A nanobody against the molybdopterin synthase catalytic subunit

An arginine projects from a helix at the site studied here, on the molybdopterin synthase catalytic subunit of Alphaproteobacteria. Around it lie further helical residues, loops and tryptophan-bearing strands. All structures and binding effects were computed from modelled interfaces, and none was measured.

Target sequence: MAVSVKVQTERFDAGALLDALTGRDSSCGAVASFTGQVRGGDDLVALELEHYPGVTEQALGRIADEAVRRWSLGEAVIIHRVGRMAVGEPIVFVGASAPHRRAALEATSFMIDILKTQAPFWKREHTSSGSHWVEPRPGDDEAASAWLAGEKESTA

Starting nanobody: EVQLQASGGGFVQPGGSLRLSCAASGSGSIPDFVGWFRQAPGKEREFVSAIFNLFGVFSYYADSVKGRFTISRDNSKNTVYLQMNSLRAEDTATYYCAPLGGYSNPRDEDYWGQGTQVTVSS

In silico complex, binder last:
Amino acid sequence: MAVSVKVQTERFDAGALLDALTGRDSSCGAVASFTGQVRGGDDLVALELEHYPGVTEQALGRIADEAVRRWSLGEAVIIHRVGRMAVGEPIVFVGASAPHRRAALEATSFMIDILKTQAPFWKREHTSSGSHWVEPRPGDDEAASAWLAGEKESTA
Amino acid sequence: EVQLQASGGGFVQPGGSLRLSCAASGSGSIPDFVGWFRQAPGKEREFVSAIFNLFGVFSYYADSVKGRFTISRDNSKNTVYLQMNSLRAEDTATYYCAPLGGYSNPRDEDYWGQGTQVTVSS
């Protein structure tokens, strides 16, 4: 299938996911990927995510479906973790195969920009001094809004 | 952060219908992702339905309400509706609507608001 979306607690192997996208479609000359991971700082110990089962996966699927449509992708992959993740652990893998490099890179950027603000997740940060719930950042909203409003358009 | 308020609850007989409304408090716009949840006394809050506008409008329903409940959105009125048909005693609960997009915090008591009571009884 052109779209593969999963929300899971298990760690994924980003290298293996990238390898699986590579060479699957001879009409695609480019593969791009992004891996988000838990960034240290501010005495952070771990990030914890929860999701709305069914709903979150549907939202991620819609994002990937739109990327396939806009850039004529061979495949689009989103694997997102939930649960508790220590600093340095991978959170999300986004990958795209496309005929040419610009489409692969733009589609990957599109998918991560949209999912950061639109996919329904609950985020909690655990620090050495306590835990708190995390609010969206204004810059993330602006990037997503540009794609949604059509201010950024695919060049494919 | 937009705070949402559910309204339109009431008493209804089994088999009856009721329409709930979800509106943003203050000057905020109703978000693109909105969910309905319900909580009966002594039970955990459970998911009922969601509507989201992400490259088109889509709706999702819990199995227990599929075919009986319809979620809809009216942007001109800045409101999300939950049409509940063929109501049963087990639908009795306090109903809440809440934003689903971004990193919402369902553990914050203000996230849920007051809710609206639906009571289905003969």
């Amino acid at each position: 299938m052109a779209v593969s979306v999963k929300v899971q607690t298990e760690r994924f192997d980003a290298g293996a996911l990238l390898d699986a996208l590579t060479g699957r479609d001879s009409s695609c000359g480019a593969v791009a990927s992004f891996t988000g991971q838990v960034r240290g700082g501010d005495d952070l110990v771990a990030l914890e995510l929860e999701h709305y089962p069914g709903v979150t996966e549907q939202a991620l699927g819609r994002i990937a479906d739109e990327a396939v449509r806009r850039w004529s992708l061979g495949e689009a992959v989103i694997i997102h973790r939930v649960g508790r993740m220590a600093v340095g652990e991978p959170i999300v893998f986004v990958g795209a195969s496309a005929p040419h490099r610009r489409a692969a890179l733009e589609a990957t950027s599109f998918m991560i920009d949209i999912l950061k603000t639109q996919a329904p997740f609950w985020k909690r940060e655990h620090t050495s001094s306590g835990s708190h719930w995390v609010e969206p950042r204004p810059g993330d909203d602006e990037a997503a809004s540009a794609w949604l409003a059509g201010e950024k358009e695919s060049t494919a | 952060e937009v705070q949402l308020q559910a309204s339109g609850g009431g008493f209804v007989q089994p088999g009856g219908s009721l329409r709930l409304s979800c509106a943003a408090s203050g000057s905020g716009s109703i978000p693109d992702f909105v969910g309905w949840f319900r909580q009966a006394p002594g039970k955990e809050r459970e998911f009922v339905s969601a509507i989201f506008n992400l490259f088109g409008v889509f709706s999702y329903y819990a199995d227990s309400v599929k075919g009986r409940f319809t979620i809809s959105r009216d942007n001109s009125k800045n409101t999300v509706y939950l049409q509940m048909n063929s109501l049963r005693a087990e639908d009795t609960a306090t109903y809440y609507c809440a934003p689903l997009g971004g990193y919402s915090n369902p553990r914050d008591e203000d996230y849920w608001g007051q809710g609206t009571q639906v009571t289905v009884s003969s």

Residues were numbered sequentially along each chain, without an antibody numbering scheme. Every change was made in the binder, and each variant was built on the best design so far and compared with it.

(1) The first variant was F55→K + Y103→W. In CDR2, F55 lay against target I63, E66, F110 and L148, with a backbone hydrogen bond to R62; in CDR3, Y103 met target F121 and K123. The complex was predicted to be far weaker, and the changes were dropped. No reliable pose emerged. A charged lysine plausibly suited the largely hydrophobic surroundings of position 55 poorly, although the tryptophan may have contributed.

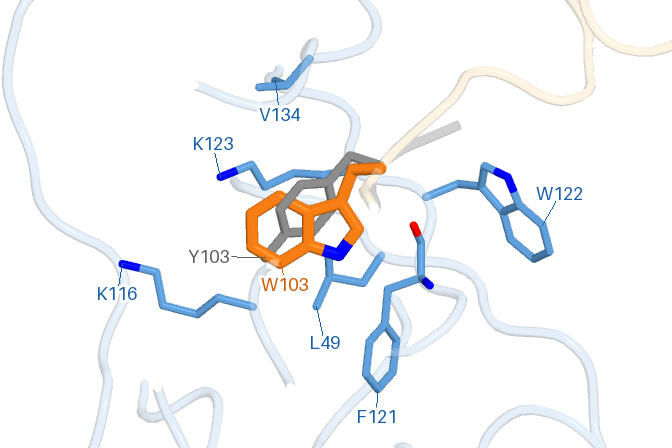
Y103→W near target F121, W122 and K123, with the old side chain gray, the new one orange and target residues blue. In every panel, a dashed line is a polar contact in that particular model; the text follows the consensus of the predictions, so the two can differ.

(2) F55→K + G56→Y paired the same lysine with a change to the adjacent glycine, which grazed target R62. These changes made predicted binding far worse and were discarded. The pose was again uncertain, so no new contacts could be assigned, but the shared loss of F55 suggested a common cause.

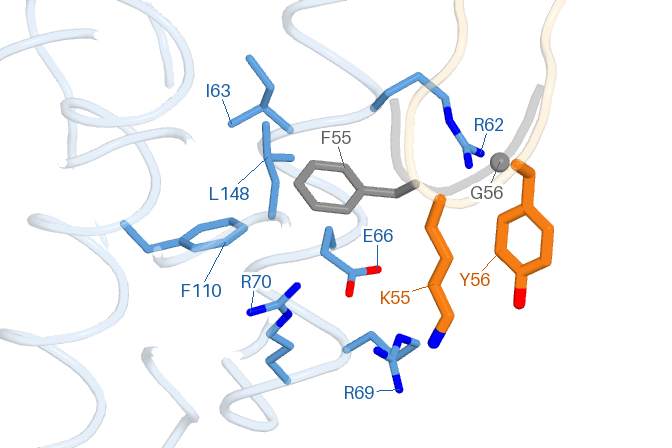
F55→K + G56→Y, laid onto the earlier design's pose, near target R62, I63, E66 and F110.

(3) F52→L + L54→M altered CDR2, where F52 touched target Q58 and A59, and L54 touched A59, R62, I63 and Q118. The pair was predicted to be roughly neutral and was not retained. L52 only brushed A59, M54 kept I63 and Q118, and backbone hydrogen bonds to target R62 disappeared. The thinner contacts did not explain the unchanged result, though both replacements remained hydrophobic.

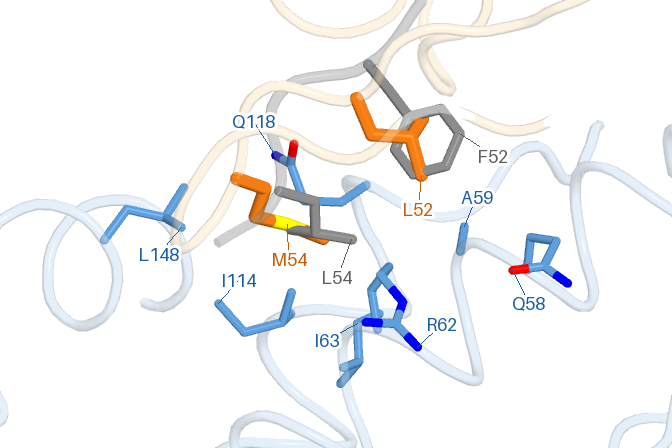
F52→L + L54→M near target A59, R62, I63 and Q118.

(4) F33→N + G101→Y replaced a CDR1 ring resting on target A59, Q118 and P120, and a CDR3 glycine skimming T117 and Q118. The modelled complex was tighter, and both changes were carried forward. N33 hydrogen-bonded to target Q118, Y101 made only light contacts, and binder F52 reached target P120. Pairing amide with amide may have helped, but neither change was tested alone.

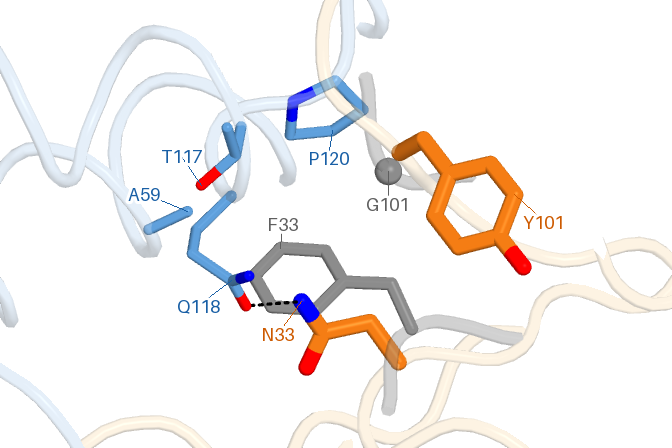
F33→N + G101→Y near target A59, T117, Q118 and P120.

(5) In F52→P + G102→R, the original F52 covered target V55, A59 and P120, while G102 shared a backbone hydrogen bond with T117. Predicted binding worsened, and the variant was set aside. R102 hydrogen-bonded to the backbone of target L115 and K116, but P52 made no lasting contact and binder N33 lost its bond to Q118. The arginine's gains apparently did not offset these losses.

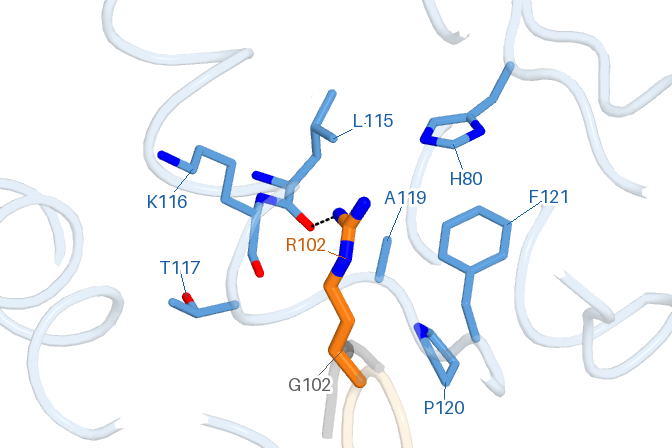
G102→R near target L115, K116, T117 and F121.

(6) F58→V + Y103→Q removed aromatic rings from CDR2 and CDR3. F58 had touched target Q58, A59 and R62, and Y103 had touched L49, K116, F121 and K123. The changes were predicted to be detrimental and were not kept. V58 retained only R62, while Q103 preserved a backbone bond to F121 and lay against K123 and P136. The smaller side chains probably covered less surface.

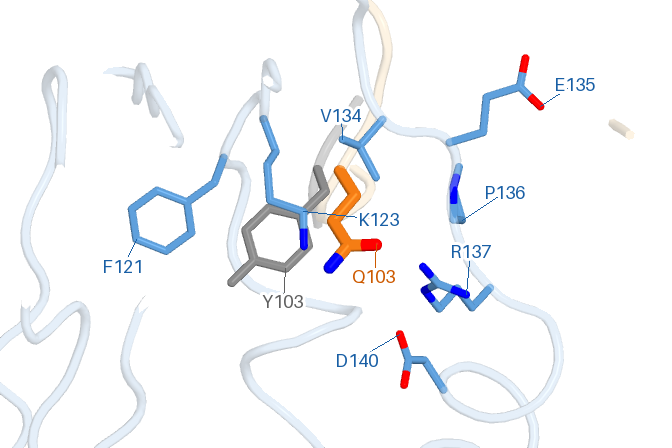
Y103→Q near target F121, K123 and P136.

(7) V57→S + S104→N + R107→G spanned the same loops. V57 grazed target R62, S104 touched W122 and bonded to the F121 backbone, and R107 lay on W133 near the like-charged R124. The complex was predicted to be tighter, so all three changes were adopted. S57 formed a backbone hydrogen bond to R62, N104 added side-chain bonding to the F121 backbone, and G107 scarcely reached W133. Either the new bonds or relief of charge repulsion could have been responsible.

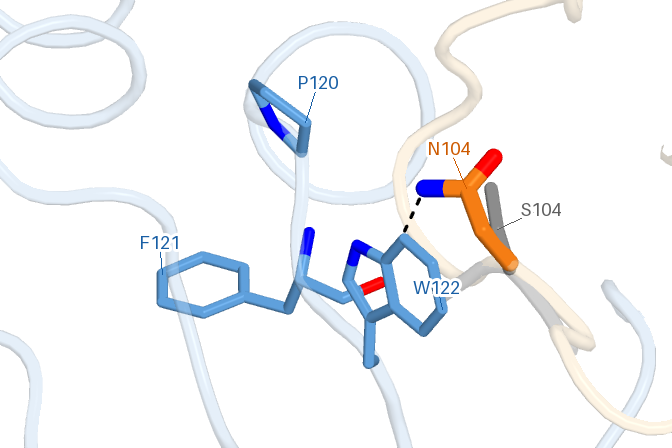
S104→N near target P120, F121 and W122.

(8) N104→T + P106→R changed the CDR3 asparagine bonded to target F121 and a proline lying on W122 and W133. The pair left predicted binding about the same and was not adopted. T104 kept the backbone bond and touched W122, while R106 formed a salt bridge with target E50 but lost W133. Gains and losses may have cancelled.

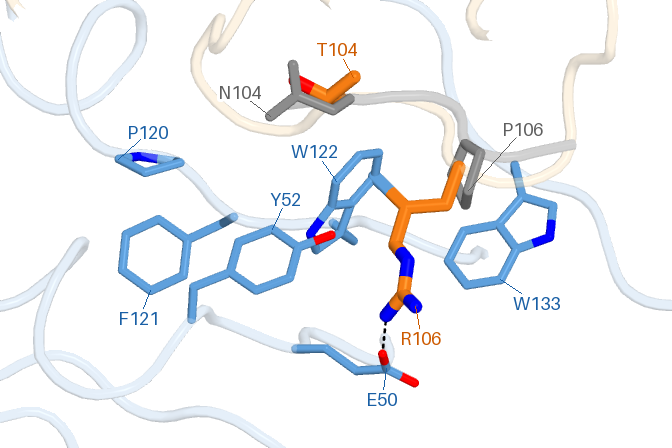
N104→T + P106→R near target E50, F121, W122 and W133.

(9) F55→M + Y101→D replaced the ring contacting target I63, E66, F110, I114 and L148, and a tyrosine lightly touching T117 and A119 to F121. The changes were predicted to be strongly detrimental and were discarded. M55 reached only I63 and E66, and D101 remained peripheral. Hydrophobicity alone seemed insufficient at position 55, though the aspartate's share was unknown.

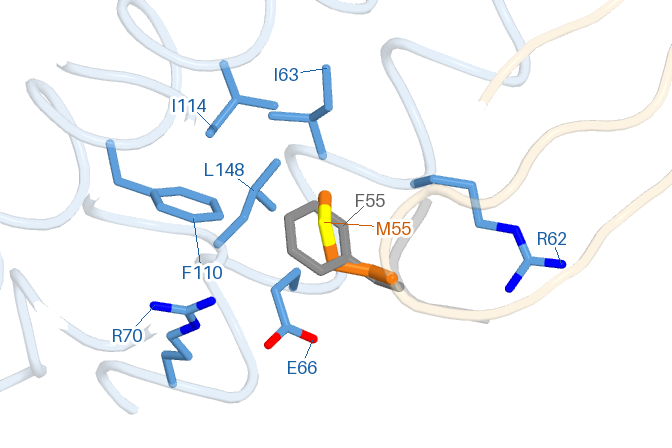
F55→M near target I63, E66, F110, I114 and L148.

(10) F55→Q + S57→Y altered that same ring and a nearby serine; the backbones of both bonded to target R62. The predicted complex was much weaker, and the variant was abandoned. Q55 touched only E66, Y57 found no stable partner, and neither retained its bond to R62. A polar amide probably could not replace the ring's hydrophobic packing.

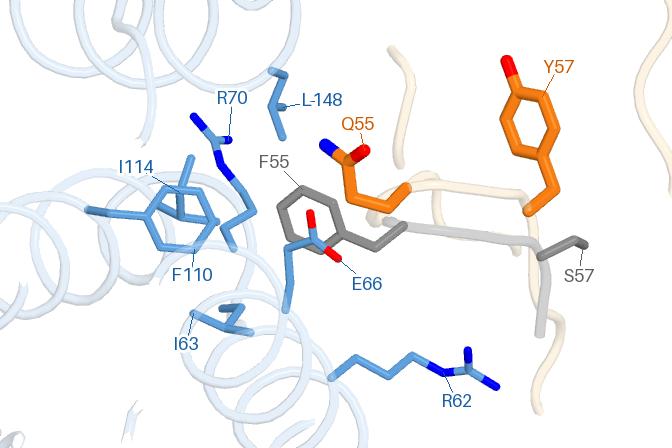
F55→Q + S57→Y near target R62, E66, F110 and L148.

(11) In G56→A + F58→Y + G102→H, the original G56 skimmed target R62, F58 touched Q58, A59 and R62, and G102 bonded to the backbone of T117 and F121. The changes worsened predicted binding and were dropped. H102 made extensive contacts around target L115 to F121 but lacked the T117 backbone bond. Y58 lost A59, and binder F55 lost I114 and its bond to R62. The added bulk may have displaced CDR2.

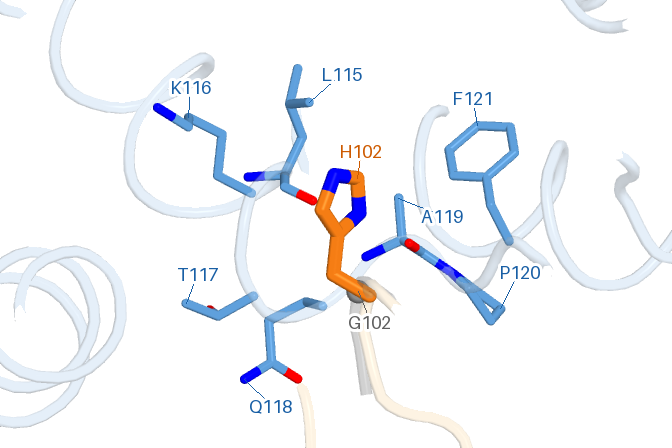
G102→H near target L115, K116, T117, A119 and F121.

(12) N33→F + N104→S restored two starting residues, removing side chains that hydrogen-bonded to target Q118 and the F121 backbone. The reversion was predicted to be detrimental, so the asparagines stayed. F33 merely rested on Q118, and S104 kept only the backbone bond. This supported a role for at least one asparagine without showing which.

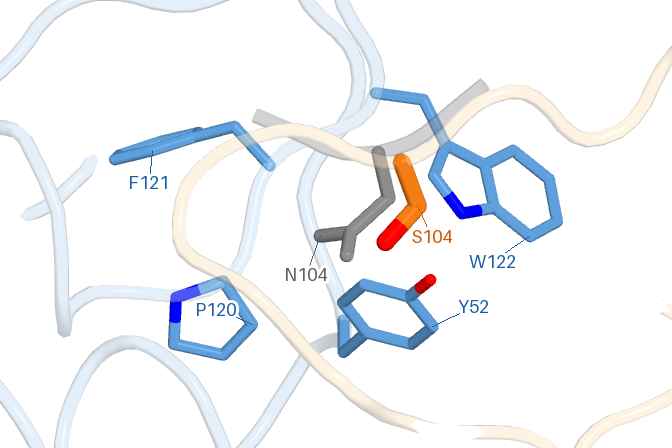
N104→S near target P120, F121 and W122.

(13) G56→D + L100→Q + N105→Y changed a glycine grazing target R62, a leucine grazing T117 and P120, and an asparagine lying on W133. The modelled complex was weaker, and the changes were not retained. D56 formed a salt bridge with R62, Y105 spread across target W133 to P136, and Q100 made only light contact. Binder F55, however, again lost I114 and its bond to R62, which may have outweighed the gains.

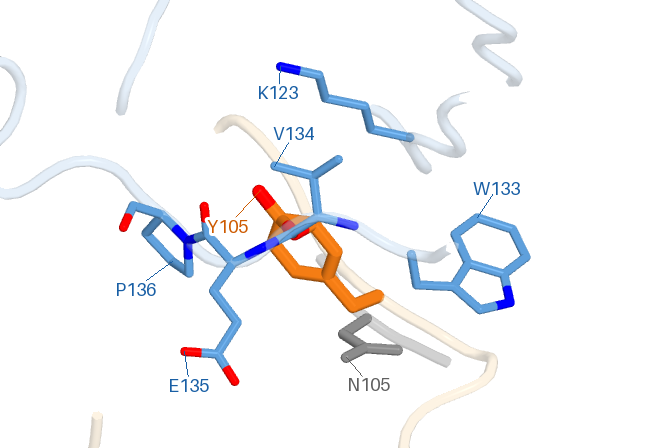
N105→Y near target W133, V134, E135 and P136.

(14) F55→K + Y103→L replaced the ring lying among target I63, F110, I114 and L148, and the tyrosine touching F121 and K123. Predicted binding became far worse, and the variant was discarded. K55 touched only E66 and approached the like-charged target R69, while L103 kept only K123. Lost packing probably mattered most, as it also fitted the methionine and glutamine results.

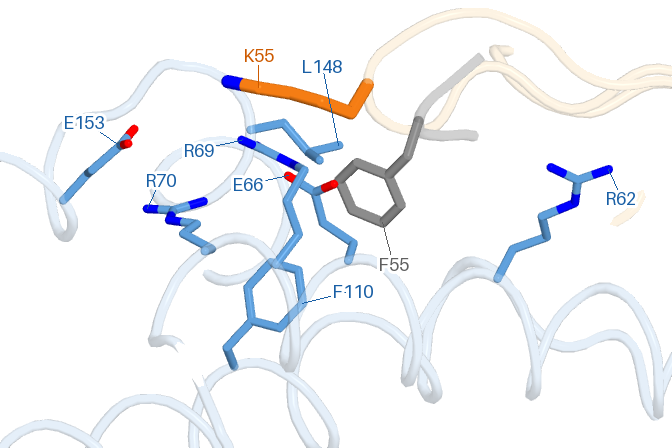
F55→K near target R62, E66, R69 and F110.

(15) E109→Y + D110→R replaced acidic CDR3 residues that had no persistent target contact. The pair was predicted to be beneficial and was carried forward. Neither new residue made steady contact either. Elsewhere, binder R45 hydrogen-bonded to target Y52, Y103 bonded to H80 and L100 met W122, while N104 lost its bonds to F121. The effect was presumably indirect, through loop shape or overall charge.

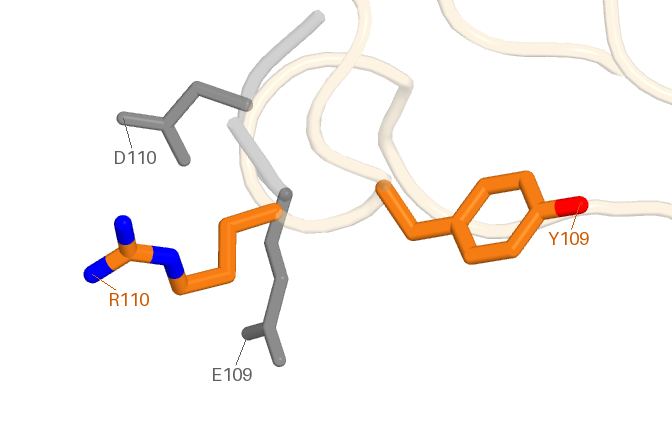
E109→Y + D110→R, with no target residue close enough to be drawn.

(16) G102→T + N104→H changed the glycine bonded to the backbone of target T117 and F121, and the asparagine now resting on E135 and P136. The complex was predicted to be weaker, and the changes were dropped. T102 bonded to the backbone of L115, K116 and A119, but H104 made only glancing contacts, and the recent gains at binder R45 and L100 vanished. As with arginine and histidine, a side chain at 102 may have disturbed the fit despite adding contacts.

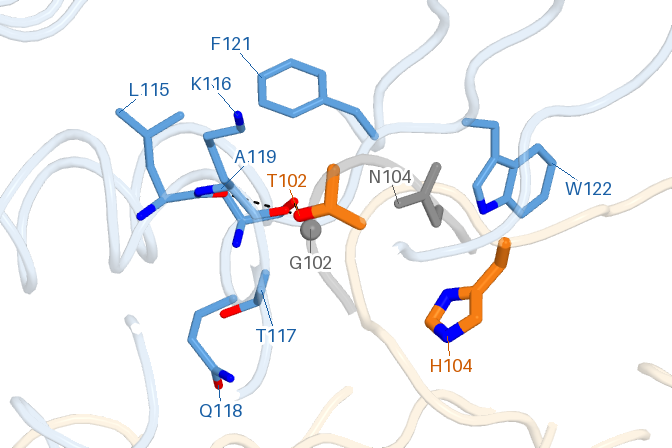
G102→T + N104→H near target L115, K116, T117, F121 and W122.

The best design overall was variant 15, carrying F33→N + V57→S + G101→Y + S104→N + R107→G + E109→Y + D110→R. It was predicted to bind far better than the starting nanobody, and its interface was modelled with confidence.

Final nanobody: EVQLQASGGGFVQPGGSLRLSCAASGSGSIPDNVGWFRQAPGKEREFVSAIFNLFGSFSYYADSVKGRFTISRDNSKNTVYLQMNSLRAEDTATYYCAPLYGYNNPGDYRYWGQGTQVTVSS

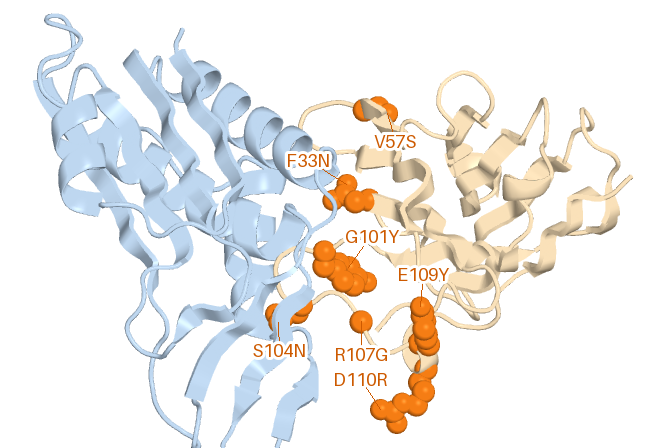
The final complex, with the target pale blue, the binder pale orange and side chains differing from the start shown as orange spheres.

The predictions most clearly favored phenylalanine at binder position 55, set against target I63, F110, I114 and L148, with its backbone bonded to R62. Every variant placing lysine, glutamine or methionine there was predicted to bind far worse, although each also carried another change. Around this anchor, the models favored hydrophobic side chains at binder 52 and 54 and aromatic ones at 47, 58 and 60, covering the target helix from V55 to I63. An asparagine at binder 33 suited target Q118, and framework F37 and R45 met target Y52.

In CDR3, the predictions favored glycine at 102 for backbone pairing with target T117 and F121, tyrosine at 103 against H80, L115, K116 and F121, and asparagine or perhaps threonine at 104. Binder L100, N105 and P106 covered target W122. Removing the positive charge at 107 and the acids at 109 and 110 accompanied predicted gains, with less certain causes. The changes to avoid were those that removed the ring at 55, put a side chain at 102, or added salt bridges and peripheral contacts at the expense of the central hydrophobic packing.